The target was bacterial ribosomal protein L14.

Target sequence: MKIEHMAINVADPMAMADWYEKNLGLVVVKKMEEPPHMIFLADDSGKVMIEIYRNTKASNLDFPSLDPLQLHLAFVSADPAADADRLRAAGASAVSDDTLPDGSRLIMLRDPWGLALQLVKRAKHLLPNP

Starting minibinder: GKSRAELEKEERILVATRRALEEQLRNARKMYAEQKDNPEFQKPLARRMERIKADLVEVEAAIAEVRRQL

A model of the two together, with the target as the first chain:
């Protein structure tokens, strides 16, 4: 089995997709202009997507109230400090900045909608070819 | 007028943004080449590459302007 996508109900799929495309380099591969305004965003592997939509059949999570331990997205970063500065200038907010004993750097942010985003530089990769 | 410290911070953010865009462009080119048999995926990648190139022009201009003020 392979992860094809993770789906999230959000308040403004268009604005969120634009921010993720511009600032995180995700690629919009499909967009529905009609309700539920579904958008698929591919990552740099070209194999994993995030699906976002505004479906009125379900409530939205209150992202600012969620602890990052409950839910976050994690992205590979070659320089988490520089990426964090850039993303905060683009509307993200700071949550935490940790250096692990092995030298791995983990910076947690919130995107402009409060969804926790983690920037990860591992001292030793968990998967081959990340 | 902005202080020297504010201008130096702006320059660091712009340089980081340029590096991120350059990386995004490299990755988009790689994905485009890998998807030669999938024009439905190549089309949004081509649009993305053109947008990145335009953003790089704007970022380079902003870097030059900040450096002129320093």

All structures and outcomes described here are computed predictions, and none was measured in an experiment.

## Design 1: Lysine at 48

The first design changed the binder's arginine 48 to lysine. In silico, its affinity was on par with the starting binder, which remained the baseline, the best design so far.

On the binder's second helix, Arg48 had rested against the target's Glu21 and hydrogen-bonded to its backbone. Lys48 bonded to the backbone of target Gly25 instead, touching Gly25 and Val27. Either long, positive side chain seemed able to find a backbone partner here. Elsewhere, binder Arg19 gained a salt bridge to target Asp79, while binder Thr17 slipped off target Arg86.

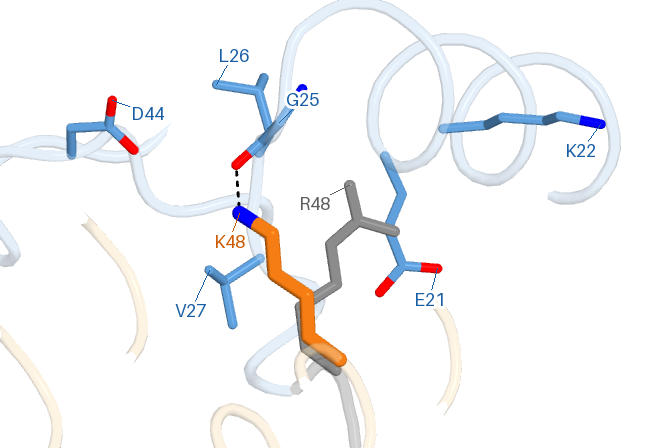
Arginine 48 to lysine, with the old side chain in gray, the new one in orange and target residues, including Glu21, Gly25 and Val27, in blue. Only one of the repeated predictions is pictured each time, with dashes for its possible hydrogen bonds; the text counts only contacts that most of the models share.

## Design 2: Tryptophan at 17, lysine at 27

With threonine 17 changed to tryptophan and asparagine 27 to lysine, predicted binding became weaker.

Both positions lay on the first helix, where Thr17 had leaned on the target's Arg86 and Asn27 had hydrogen-bonded to its Asp44. The variant could not be placed reliably on the target, so its contacts were unknown. Lysine beside an aspartate might look attractive, but it is longer than asparagine and may not reproduce the same bond.

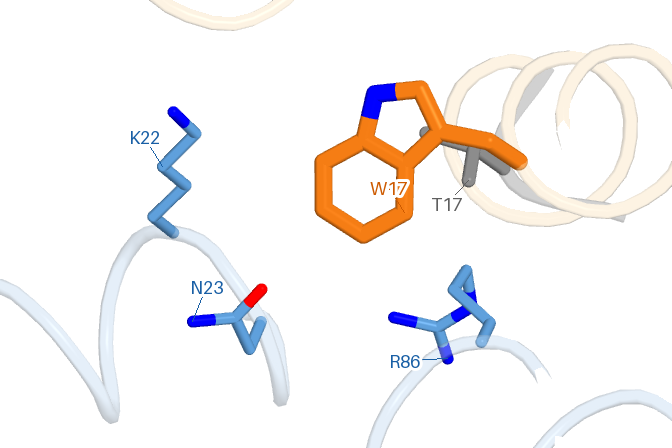
Threonine 17 to tryptophan, near target Lys22, Asn23 and Arg86.

## Design 3: Isoleucine at 41, aspartate at 48

This design changed phenylalanine 41 to isoleucine and arginine 48 to aspartate. It was predicted to grip the target far less tightly.

On the second helix, Phe41 had covered the target's Val29, Ala42 and Gly46. No trustworthy bound structure emerged for the variant. Losing the aromatic ring could have hurt, as could putting a short, negative side chain near the target's negative Glu21.

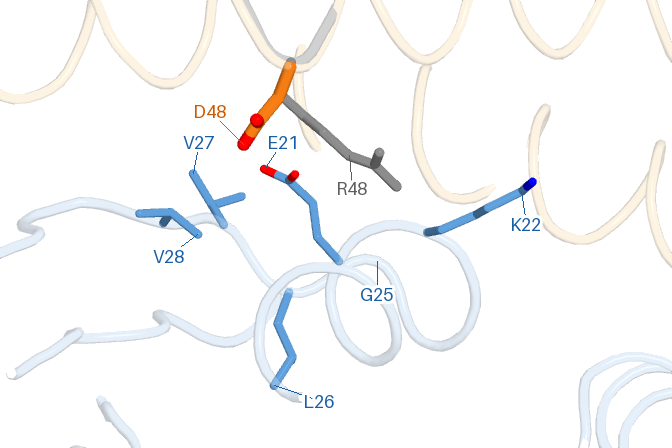
Arginine 48 to aspartate, overlaid on the baseline's pose beside target Glu21, Gly25 and Val27.

## Design 4: Arginine at 17, tyrosine at 31

Changing threonine 17 to arginine and methionine 31 to tyrosine was a large step backward in predicted binding.

These first-helix residues had touched the target's Arg86 and Asp44, respectively, and where their replacements sat was uncertain. Repulsion between the two arginines was one plausible cause, and crowding of the target's Asp44 loop by a rigid ring was another.

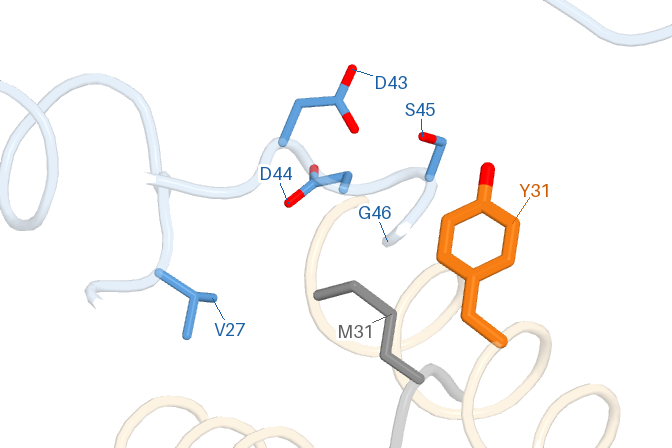
Methionine 31 to tyrosine, beside target Asp44, Ser45 and Gly46.

## Design 5: Asparagine at 24, tyrosine at 27

Together, glutamine 24 to asparagine and asparagine 27 to tyrosine appeared highly detrimental to modelled binding.

On the first helix, Gln24 had lain against the target's Gly25, a turn away from Asn27 and its bond to target Asp44. One change shortened an amide and the other replaced an amide with a bulky ring. Either might have spoiled the fit to these loops, but there was no dependable pose to show it.

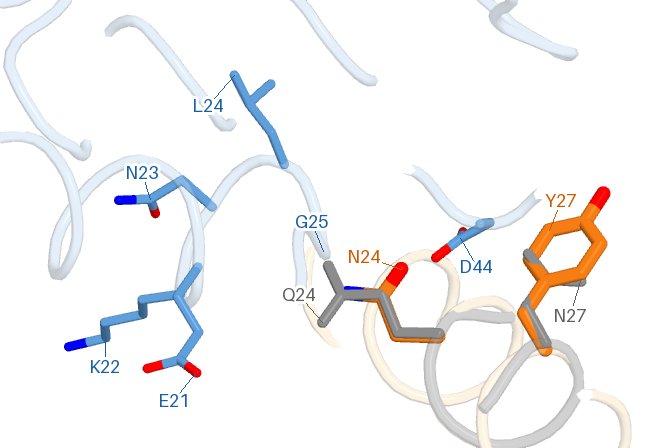
Glutamine 24 to asparagine and asparagine 27 to tyrosine, with target Lys22, Gly25 and Asp44.

## Design 6: Tyrosines at 45 and 55

Next came leucine 45 to tyrosine and aspartate 55 to tyrosine, both on the second helix. Computed affinity improved, and this design became the baseline.

Tyr45 sat on the target's Val27, as the leucine had. Asp55 had lacked a steady partner, whereas Tyr55 reached target Lys22. An aromatic ring can lie along a lysine's carbon chain, which may have helped, although neither change was tested alone. Elsewhere, binder Ile13 picked up target Arg86 as Thr17 let go of it, and binder Met31 and Phe41 eased away from target Asp44 and Val29, respectively.

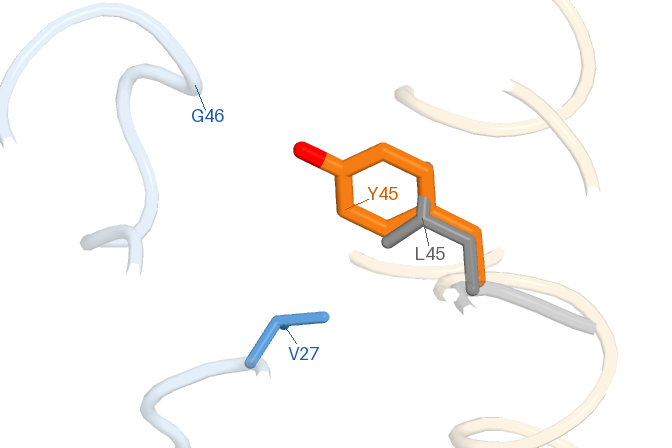
Leucine 45 to tyrosine, next to target Val27 and Gly46.

## Design 7: Glutamine at 31

Once methionine 31 was changed to glutamine, the binder was predicted to be neither tighter nor weaker.

Met31 had only grazed the target's loop from Asp44 to Gly46, while Gln31 hydrogen-bonded to the Asp44 backbone. An exposed amide gives up bonds to water to make such a contact, which may explain the lack of a net gain. Methionine stayed.

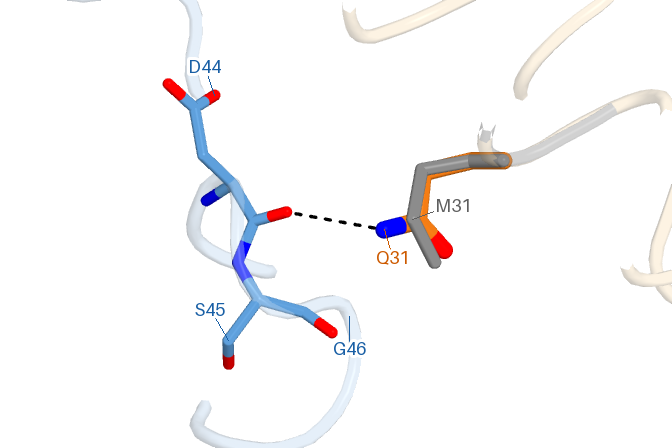
Methionine 31 to glutamine, alongside target Asp44, Ser45 and Gly46.

## Design 8: Alanine at 44

With proline 44 changed to alanine, the binder was expected to hold the target less tightly.

Pro44, on the second helix, had nestled against the target's Val29. Ala44 merely brushed target Val27 and Val28. The proline ring probably offered this hydrophobic strand more surface than a methyl group could, and its rigidity may also have helped.

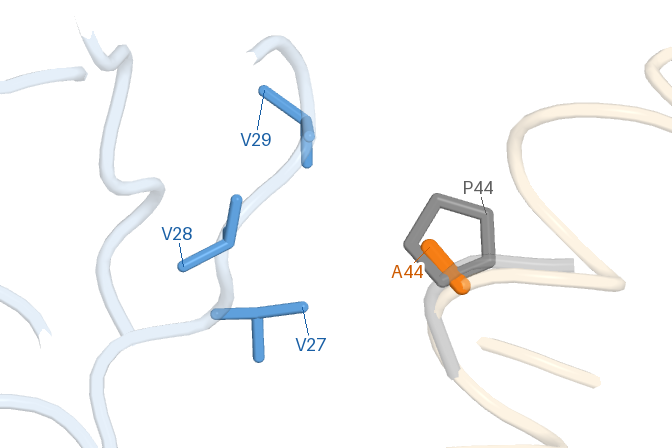
Proline 44 to alanine, facing target Val27, Val28 and Val29.

## Design 9: Leucine at 48

In terms of predicted binding, arginine 48 to leucine was an improvement, and it joined the baseline.

Arg48 had contacted the target's Glu21, Gly25 and Val27 and bonded to the Glu21 backbone. Leu48 gave up that bond but still lay against Glu21 and Val27, and binder Arg51 gained a salt bridge to target Asp18. A compact hydrophobic side chain apparently suited this patch well enough that the hydrogen bond was dispensable.

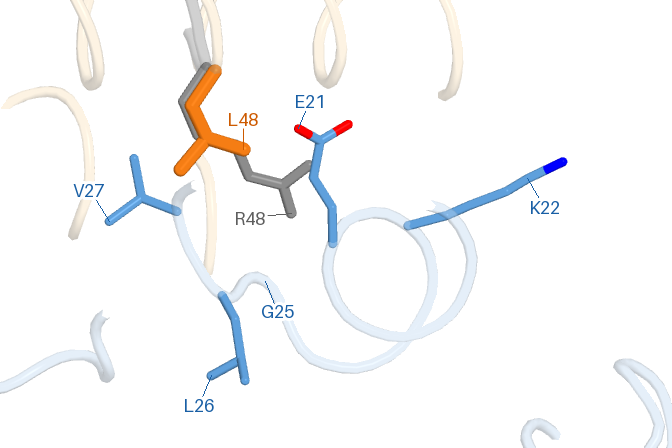
Arginine 48 to leucine, among target Glu21, Gly25 and Val27.

## Design 10: Histidine at 47

Arginine 47 to histidine appeared inconsequential for computed binding.

Arg47, on the second helix, had formed a salt bridge with the target's Glu21, whereas His47 found no lasting contact. That bridge was probably worth little, as is common for charge pairs exposed to water. The baseline kept its arginine.

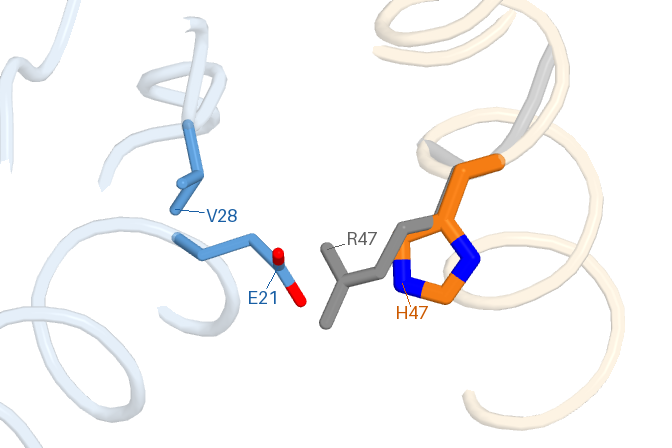
Arginine 47 to histidine, with target Glu21 and Val28.

## Design 11: Tyrosine at 35, lysine at 48

This design changed glutamine 35 to tyrosine and leucine 48 to lysine. Its affinity in silico roughly matched the baseline's, and neither change was kept.

On the first helix, Gln35 had made no regular contact, and Tyr35 only skimmed the target's Gly46. Lys48 bonded to the backbone of target Glu21 and touched Gly25 in place of Val27. Meanwhile, binder Arg51 lost its bridge to target Asp18, and binder Tyr55 lost a hydrogen bond it had been making to Glu21. Gains and losses may have cancelled.

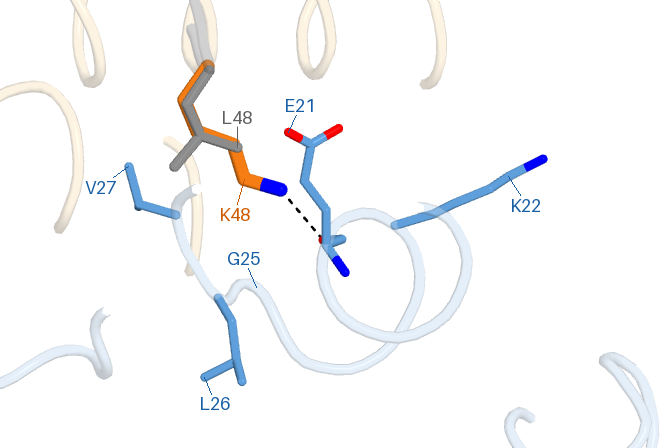
Leucine 48 to lysine, near target Glu21, Gly25 and Val27.

## Design 12: Tryptophan at 17, tyrosine at 27

After threonine 17 was changed to tryptophan and asparagine 27 to tyrosine, the modelled binder became far weaker.

Thr17 had by now been in only faint contact with the target's Arg86, but Asn27 had still bonded to target Asp44. The variant had no convincing placement. Every replacement of Asn27 had accompanied a decline, suggesting that the small amide mattered, though each came with a second change.

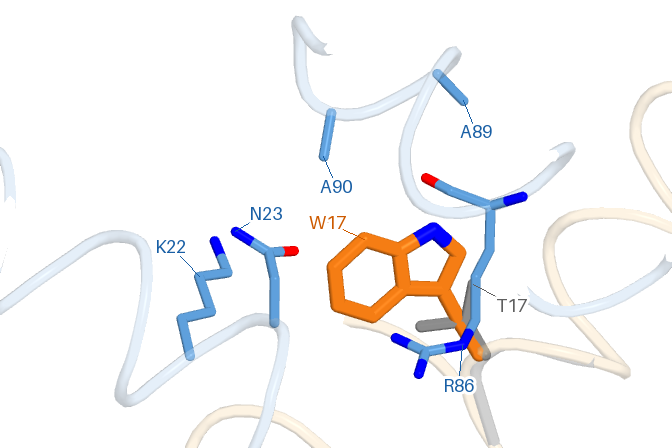
Threonine 17 to tryptophan, overlaid on the baseline's pose near target Asn23, Arg86 and Ala89.

## Design 13: Alanine at 21, arginine at 48

The form carrying leucine 21 to alanine and leucine 48 to arginine had a looser predicted grip on the target.

The binder's Leu21, on the first helix, had just reached the target's Lys22, and Ala21 fell short. Arg48 recovered its bond to the backbone of target Glu21 and met Gly25 rather than Val27. Binder Arg51 lost its hold on target Asp18 and Glu21, and Tyr55 lost its bond to Glu21. Either change could have been responsible.

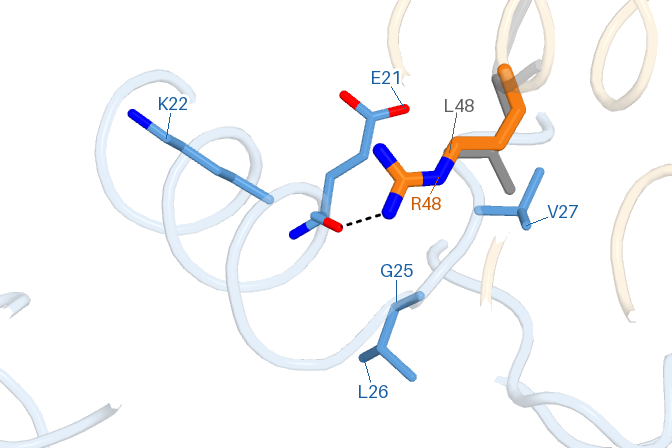
Leucine 48 to arginine, beside target Glu21, Gly25 and Val27.

## Design 14: Tyrosine at 21, lysine at 48

Changing leucine 21 to tyrosine and leucine 48 to lysine was a step forward in predicted binding, and both changes entered the baseline.

Binder Tyr21 settled onto the target's Lys22. Lys48 kept leucine's contacts with target Glu21 and Val27, added Gly25, and made both a backbone hydrogen bond and a salt bridge to Glu21. Binder Gln24 also bonded to the Lys22 backbone, and Tyr55 closed onto Glu21. Since Lys48 had brought no gain in design 11, the benefit may have come from Tyr21 or from the pairing.

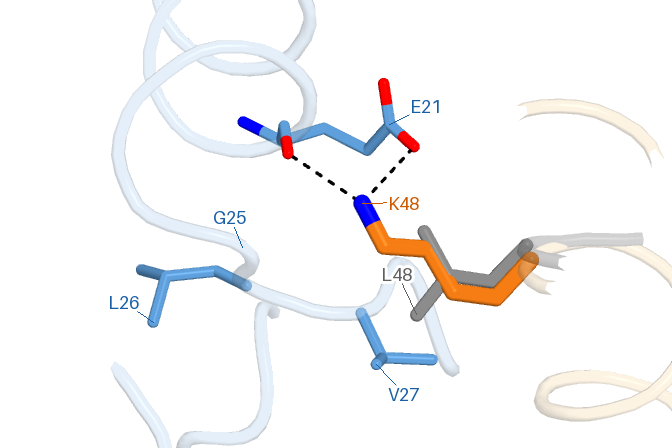
Leucine 48 to lysine, with target Glu21, Gly25, Leu26 and Val27.

## Design 15: Alanine at 44, lysine at 51

Proline 44 to alanine, combined with arginine 51 to lysine, appeared harmful to computed binding.

Ala44 retained the contact with target Val29. On the same helix, Lys51 formed a salt bridge with target Glu21, which Arg51 had hardly reached. Binder Lys48 gained a bond to the backbone of target Leu26 but lost its own bridge to Glu21, and Tyr55 came away from that glutamate too. The decline echoed design 8, consistent with a cost for removing proline, though the reshuffling around Glu21 could have contributed.

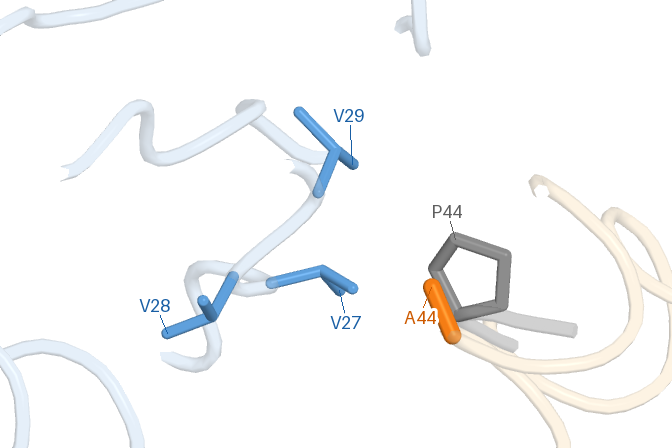
Proline 44 to alanine, alongside target Val27, Val28 and Val29.

## Design 16: Lysine at 51, valine at 52

This design changed arginine 51 to lysine and isoleucine 52 to valine. Its computed affinity improved over the baseline, and both changes were kept.

Lys51, like the arginine, only grazed the target's Glu21, and neither residue at 52 had a stable target contact. Binder Lys48 gained a hydrogen bond to the backbone of target Leu26, this time keeping its salt bridge. That may have helped, but contacts at the changed positions did not explain the gain.

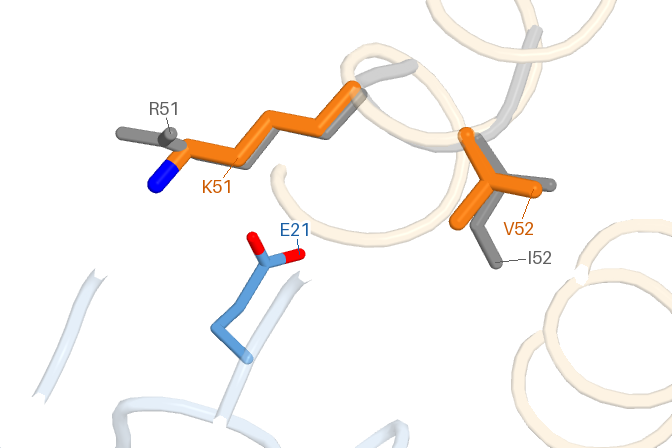
Arginine 51 to lysine and isoleucine 52 to valine, with target Glu21.

## What this target wants

Design 16 was the best overall, with far better predicted binding than the start. It carried Tyr21, Tyr45, Lys48, Lys51, Val52 and Tyr55.

Final sequence: GKSRAELEKEERILVATRRAYEEQLRNARKMYAEQKDNPEFQKPYARKMEKVKAYLVEVEAAIAEVRRQL

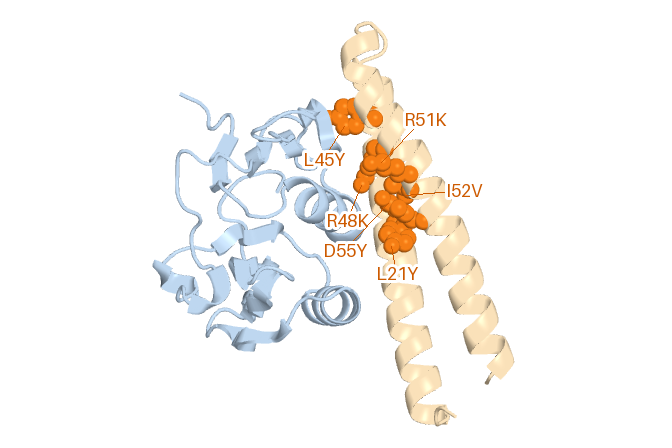
The final complex, with the target in pale blue, the binder in pale orange and side chains that differ from the start as orange spheres.

The predictions favored a binder that surrounded the target's Glu21 and Lys22. Tyrosines at binder positions 21 and 55 lay against Lys22, while Gln24 bonded to its backbone and Glu58 paired with its charge. Tyr55 also hydrogen-bonded to Glu21. Position 48 did well with a side chain that could cover Glu21 and Val27: either leucine or, alongside Tyr21, a lysine that added backbone bonds and a salt bridge. Lys51 and Val52 were favored as a pair.

Around that center, the favored design held hydrophobic rings against the target's strand, with Pro44 on Val29 and Tyr45 on Val27. It kept the small amide of Asn27 on target Asp44, and the nonpolar Ile13 and Ala20 against target Arg86.

The predictions argued against alanine at binder position 44. They also disfavored designs with large residues at 17, replacements for Asn27, aspartate at 48 with isoleucine at 41, or alanine at 21 with arginine at 48, although all of that evidence came from paired changes. Adding a hydrogen bond at 31 or removing a salt bridge at 47 made little predicted difference.